Nanobody replacements at the surface of a ubiquinol-cytochrome c reductase iron-sulfur subunit

The target is the ubiquinol-cytochrome c reductase iron-sulfur subunit from Flavobacteriaceae, or possibly one domain of it: MLRVSKGEFQQVKGEKQIERDFVVIQSHSMRYPIGIFKTQNSDYLASLMQCTHRGCELNIGGGIFNCPCHGSEFDPSGRVLEGLAEENLKSFEITADNENIYVHVS

The starting binder is a 126-residue nanobody (VHH): QVQLVESGGGPVEAGGSLRLSCAASGRNLDEYAFAWFRQAPGKEREFLSVLFIKTGRQSIADSVKGRFTMSRDPAKITVYLQMNGLKPEDTAVYYCAATTQVVVLGTPSDKEFDDWGQGTQVTVSS

The predicted pose of the binder on its target:
Amino acid sequence: MLRVSKGEFQQVKGEKQIERDFVVIQSHSMRYPIGIFKTQNSDYLASLMQCTHRGCELNIGGGIFNCPCHGSEFDPSGRVLEGLAEENLKSFEITADNENIYVHVS
Amino acid sequence: QVQLVESGGGPVEAGGSLRLSCAASGRNLDEYAFAWFRQAPGKEREFLSVLFIKTGRQSIADSVKGRFTMSRDPAKITVYLQMNGLKPEDTAVYYCAATTQVVVLGTPSDKEFDDWGQGTQVTVSS
Repeated sequence: MLRVSKGEFQQVKGEKQIERDFVVIQSHSMRYPIGIFKTQNSDYLASLMQCTHRGCELNIGGGIFNCPCHGSEFDPSGRVLEGLAEENLKSFEITADNENIYVHVS
Repeated sequence: QVQLVESGGGPVEAGGSLRLSCAASGRNLDEYAFAWFRQAPGKEREFLSVLFIKTGRQSIADSVKGRFTMSRDPAKITVYLQMNGLKPEDTAVYYCAATTQVVVLGTPSDKEFDDWGQGTQVTVSS
């Protein structure tokens, strides 16, 4: 179980706190990072950032996952939107308490 | 826990180069991510780079990309920071840090790292 502080969705830029709607985390044992989107209802969606077409590492831009290799796109829940990928991203269950979210990787 | 000892700092002229070393000792060192941070006088600690030993994955801050390179000794856990094109604004204490916890990519916080070296001073003269 990977622990992530909810504070990671609040960034300090100068003297202001800025909310961001996603974070990317890396564990020491995993080859690919995990992208975590925060929804409008303060729910969290975690997807493995491995493209299901040919395994390229994804990035996040424009509020979605983007594959730089062949142009596949996936929504914040990991569902295929466009491109050569035919399968959704691997997703992870998230639980939370008042201060942290917990990504269940196994 | 891991003990970290930085070395290789010192004075250097602008435009010059330095290579910092961080010797790590402890158990299960391959389960760690190692990072470089720096702190200039009167400023907060700034993330520079991170290397995950088991996977070889690394990341470097945009502010030093193209000038600084992180690497490691393939035979042992010593991590390096090669610093080229040094500028007076690079003057800072440089720290090696380590963690077995999750690292948030982009701008990792120094609070994510459990073990720290004492730091090594880099002073870049104009």

The site combines target strand residues (L2, R3, V4, Q11, V24, I25), the loop running from Q26 to R31, nearby loop residues R20, P33 and E57, and the helical E8. The nanobody's CDR3 lies alongside the target backbone, with binder V103 and L105 making main-chain hydrogen bonds to target Q26 and V24, respectively. In CDR2, binder F52 and R57 also reach target Q26.

Numbering is sequential along each chain and follows no antibody scheme. All structures and effects on binding described here are computed predictions, and none has been measured at the bench. Each round makes a replacement in the current lead, which at first is the starting nanobody.

1. R57→S, in CDR2, lowers predicted affinity. Binder R57 forms a salt bridge with target E57, hydrogen-bonds to target Q26 and lies against Q26 and P33. Serine keeps none of this. It finds a hydrogen bond to the backbone of target R31, and binder T55 settles against that same residue, but these gains apparently cannot make up for the reach and charge of arginine. R57 stays.

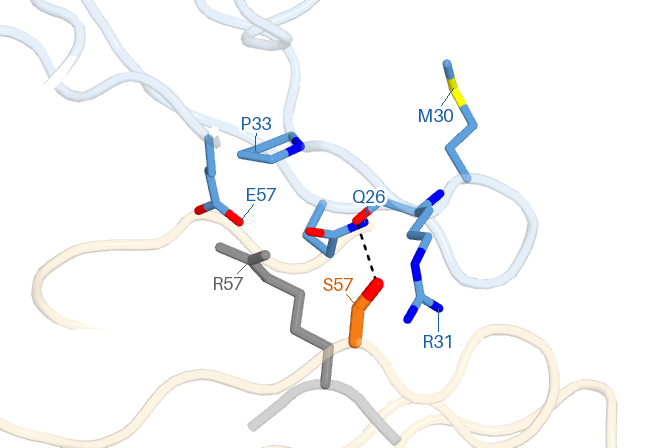
R57→S near target Q26, R31, P33 and E57, with the old side chain in gray, the new one in orange and target residues in blue. The close-ups each come from a single predicted structure, whose polar contacts are dashed; the description keeps to bonds found in a majority of the models.

2. V102→H, in CDR3, scores below the current lead. Valine sits against target L2 and S27. Histidine retains those neighbors, adds target R3 and I25, and hydrogen-bonds to the R3 backbone. The extra contacts do not explain the loss, though partly burying a larger, polar ring may cost more than they return. Valine is kept.

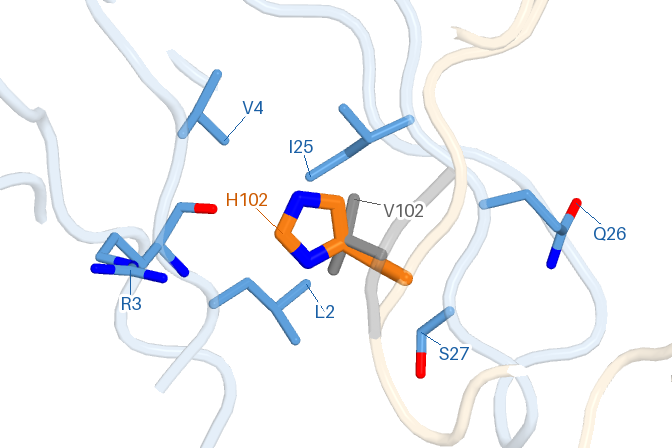
V102→H among target L2, R3, I25 and S27.

3. With R57→H, predicted affinity falls sharply. The variant cannot be placed reliably on the target, so there are no new contacts to interpret. Histidine is shorter than arginine and mostly uncharged at neutral pH, which plausibly leaves it unable to span target Q26 and P33 while pairing with target E57. The replacement is dropped.

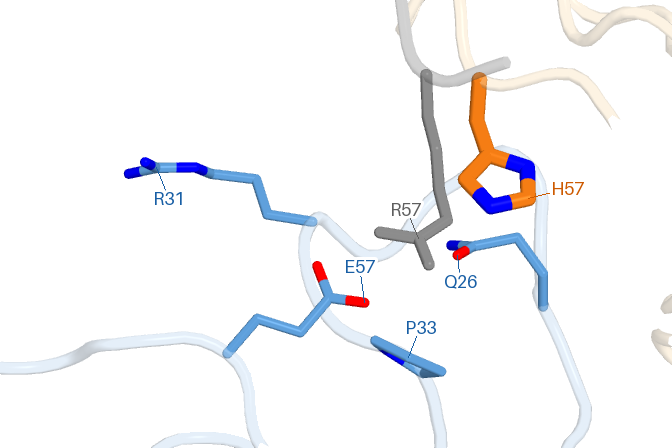
R57→H shown with target Q26, R31, P33 and E57.

4. L105→W, in CDR3, is computed to be unfavorable. Like leucine, tryptophan makes the main-chain hydrogen bond to target V24 and rests against V24 and Q26, so the contacts offer no direct explanation. The bulky ring finds no additional partner and may simply fit this patch less comfortably. The starting design remains the current lead.

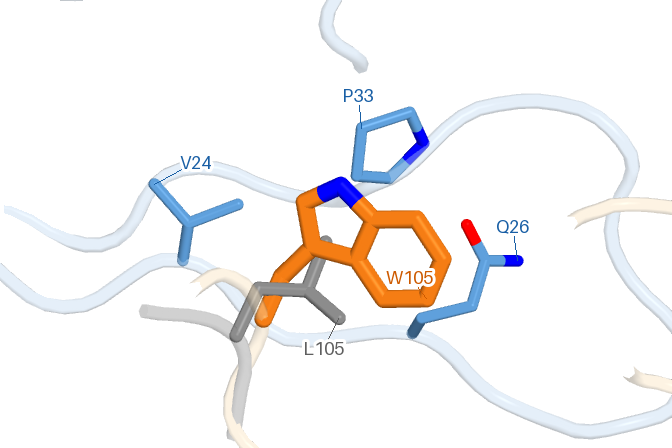
L105→W beside target V24, Q26 and P33.

5. K54→E, in CDR2, raises predicted affinity. Lysine only grazes target H28 and S29, whereas glutamate hydrogen-bonds to H28 and sits against S29. A carboxylate is a good acceptor for a histidine NH, so the charge reversal probably gives this loop a better chemical partner. E54 is carried forward in the new lead.

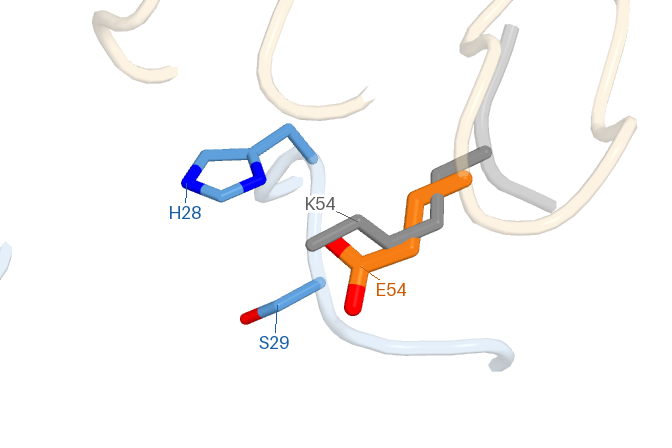
K54→E next to target H28 and S29.

6. E112→Q, in CDR3, scores above the current lead. Binder E112 places a negative charge close to that of target E8. Glutamine has nearly the same shape without the charge, and it makes only glancing contact with E8. With no new bond to point to, the likely benefit is relief of repulsion. The current lead now carries E54 and Q112.

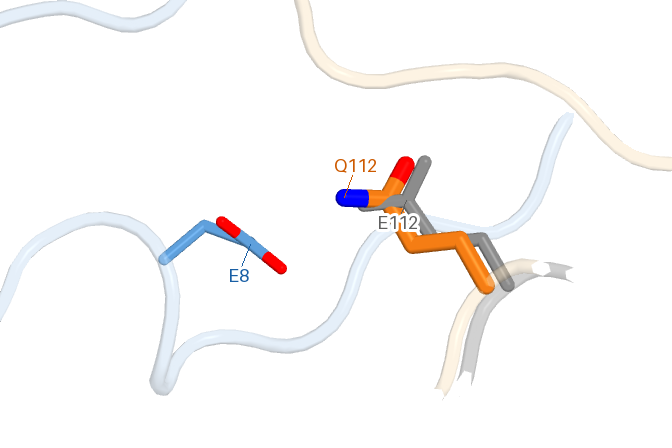
E112→Q alongside target E8.

7. Q58→I, in CDR2, leaves predicted affinity about where it is. Although this position directly follows binder R57, neither glutamine nor isoleucine makes lasting contact with the target. That probably explains why trading a polar side chain for a hydrophobic one has so little effect. Q58 is retained.

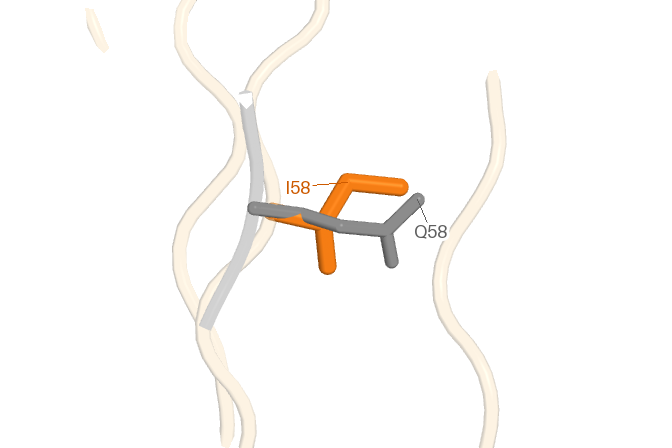
Q58→I, with no target residue close enough to be drawn.

8. Predicted affinity falls with V102→D. In the current lead, valine lies against target I25 and S27. Aspartate does too, and adds a hydrogen bond to the backbone of target H28. The surroundings rearrange: the backbones of binder E31 and T100 bond to target H28, and that of binder T55 to target R31. Meanwhile H28 loses its packing with binder E31 and its hydrogen bond with binder E54. Together with the histidine result, this suggests that the position suits a compact nonpolar side chain, even when a polar one can find a hydrogen bond. V102 stays.

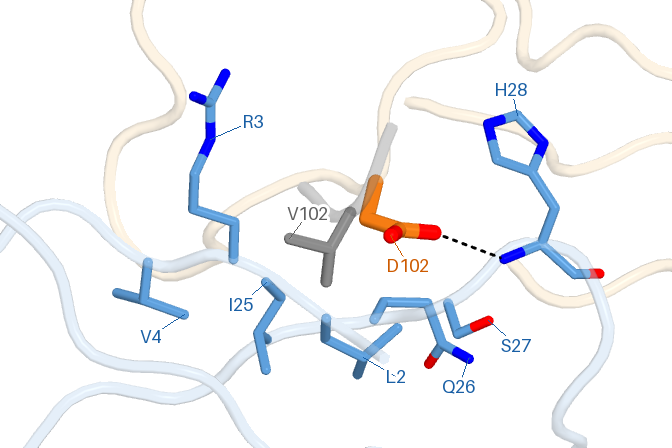
V102→D surrounded by target L2, R3, I25, S27 and H28.

9. P108→T, in CDR3, is computed to be favorable. Neither residue holds a consistent contact with the target. The difference appears next door, where binder T107 now hydrogen-bonds to target R20 and rests against it. Proline restricts backbone geometry, so its removal may let the loop bring T107 into position. T108 joins E54 and Q112 in the current lead.

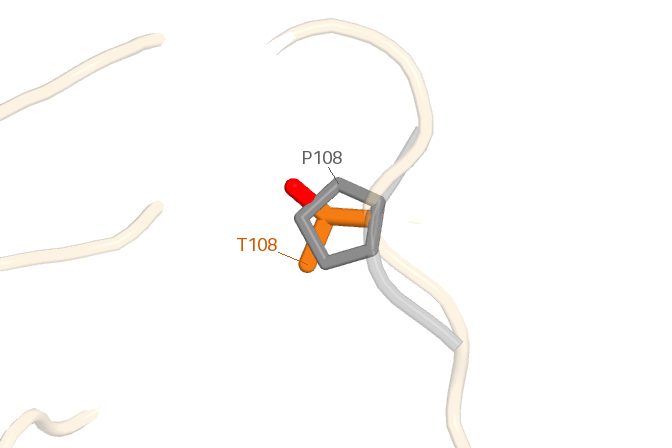
P108→T, with no target residue within drawing distance.

10. R57→M scores below the current lead. Methionine still leans on target Q26, but the hydrogen bond to Q26 and the salt bridge to target E57 are gone. New contacts between binder T55 and target R31, and between binder T107 and target Q11, do not offset this. Since a long, flexible side chain falls short just as serine and histidine do, arginine's charged, hydrogen-bonding tip looks like the important feature. Arginine is kept.

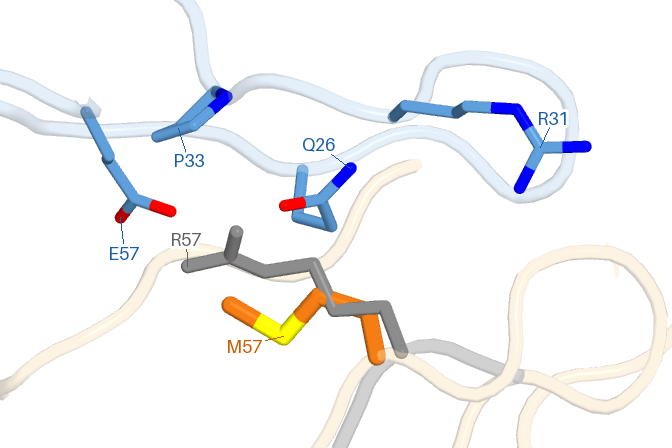
R57→M in view of target Q26, R31, P33 and E57.

11. L105→K brings a large fall in predicted affinity. Lysine preserves the main-chain bond to target V24 and the contacts with V24 and Q26. Elsewhere CDR3 gains interactions, binder V104 with target V23, binder T107 (through its backbone) with target R20, and binder T108 with target E8. CDR2 loosens, however, as binder E54 and T55 come away from target S29 and binder R57 stops resting against target Q26. A charge beside the hydrophobic V24 may be costly, and the weakened CDR2 packing may add to that. The lead is unchanged.

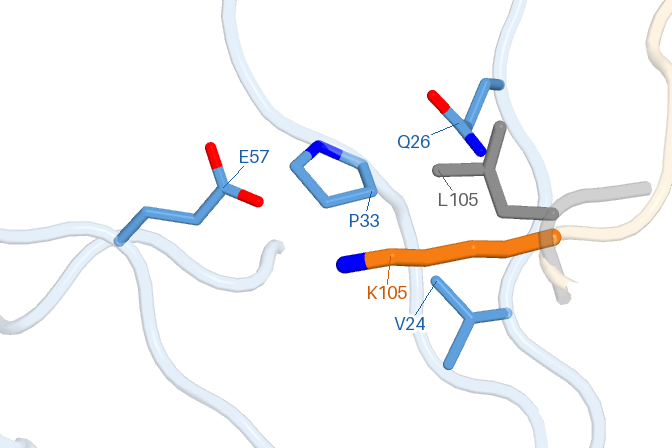
L105→K near target V24, Q26, P33 and E57.

12. Q58→I, tried again with T108 now present, scores about level with the current lead. Position 58 still has no persistent partner on the target with either side chain. Binder T107 picks up a contact with target Q11, which brings no evident benefit, and the replacement is not adopted.

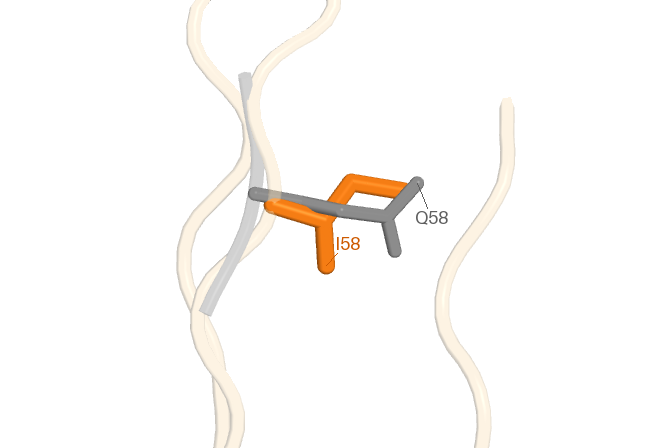
Q58→I shown without target residues, as none lies near enough.

13. L105→N is computed to be strongly unfavorable. Leucine's main-chain pairing with target V24 and its contact with Q26 disappear. Asparagine instead bonds through its side chain to the backbones of target F22 and V24, bonds through its own backbone to target R20, and lies along F22 to V24. The nanobody shifts on the target: binder V102 leaves target L2 and pairs with the Q26 backbone, binder V103 meets target E8, binder Q101 switches to the backbone of target R3, and binder T55 leaves target S29. The amide seems to draw CDR3 into a different, poorer alignment. Leucine remains.

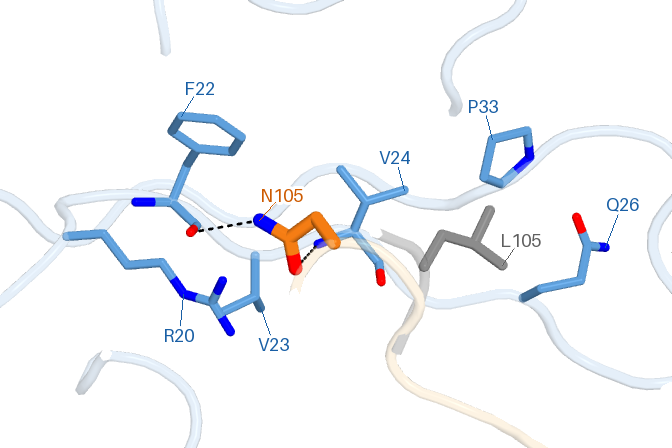
L105→N with target R20, F22, V23, V24 and Q26.

14. Q101→G, in CDR3, is computed to be roughly neutral. Glutamine's hydrogen bond to target R3 is lost, glycine just brushes target Q26, and binder V102 no longer rests against target S27. The R3 bond may be worth little, as is common where water competes for the same groups, or added flexibility may balance its loss. The current lead keeps Q101.

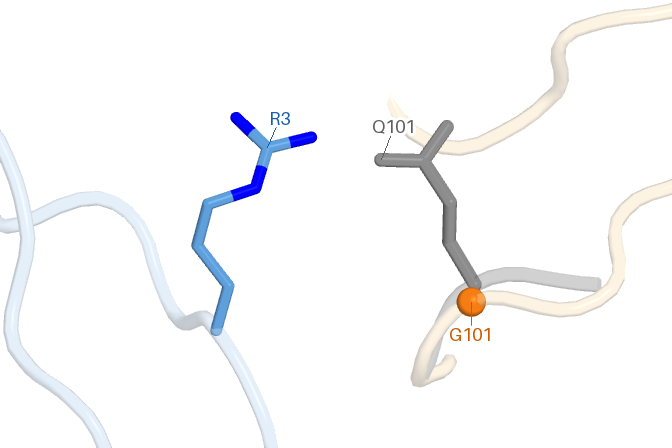
Q101→G beside target R3.

15. Predicted affinity hardly moves with F34→L, in CDR1. Neither phenylalanine nor leucine engages the target in a sustained way, and the smaller hydrophobic side chain is apparently tolerated within the nanobody. F34 stays in place.

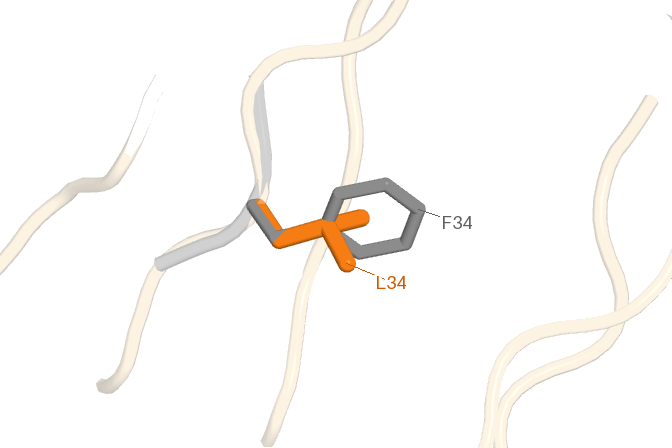
F34→L, with no target residue near enough to appear.

16. F52→I, in CDR2, scores below the current lead. The phenyl ring covers target Q26, S27 and H28, while isoleucine misses S27. Binder E54 and T55 also lose their packing with target S29, and binder Q101 its bond to target R3. Gains by binder V104, T107 and T108, with target V23, R20 and E8 respectively, do not compensate. A broad, flat ring probably seats CDR2 on this loop better than a branched chain does, and F52 is kept.

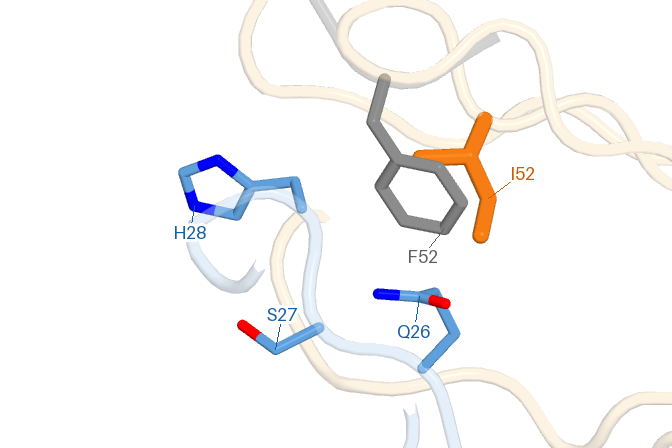
F52→I against target Q26, S27 and H28.

The best design overall is the lead from round 9, which combines K54→E, P108→T and E112→Q. It scores far above the starting nanobody, and its interface is predicted with confidence.

Its sequence is: QVQLVESGGGPVEAGGSLRLSCAASGRNLDEYAFAWFRQAPGKEREFLSVLFIETGRQSIADSVKGRFTMSRDPAKITVYLQMNGLKPEDTAVYYCAATTQVVVLGTTSDKQFDDWGQGTQVTVSS

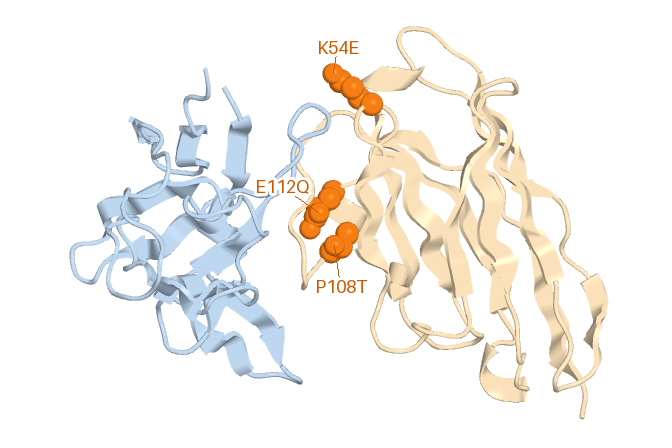
The whole final complex, with the target in pale blue, the binder in pale orange and the side chains that differ from the start as orange spheres.

For this target, the predictions favor a binder that holds the stretch from V24 to S29 with both CDR2 and CDR3. In CDR3, that means keeping the main-chain pairing of binder V103 with target Q26 and of binder L105 with target V24. Modest aliphatic side chains do best among those tried, with valine at 102 against target L2, I25 and S27, and leucine at 105. In CDR2, the preferred set is an aromatic ring at 52 over target Q26 to H28, a glutamate at 54 to bond with target H28, and an arginine at 57 to reach target Q26 and E57.

Around that core, the predictions favor a neutral residue at binder 112, near target E8, and threonine over proline at binder 108, which appears to let binder T107 engage target R20. Binder positions 34, 58 and 101 tolerate the replacements tried without benefiting from them. The changes to avoid, by these predictions, are removing the arginine at 57 or the ring at 52, putting polar or charged groups at 102 or 105, and adding tryptophan's bulk at 105. Extra hydrogen bonds alone are a poor guide here, since several variants gain them and still lose predicted affinity.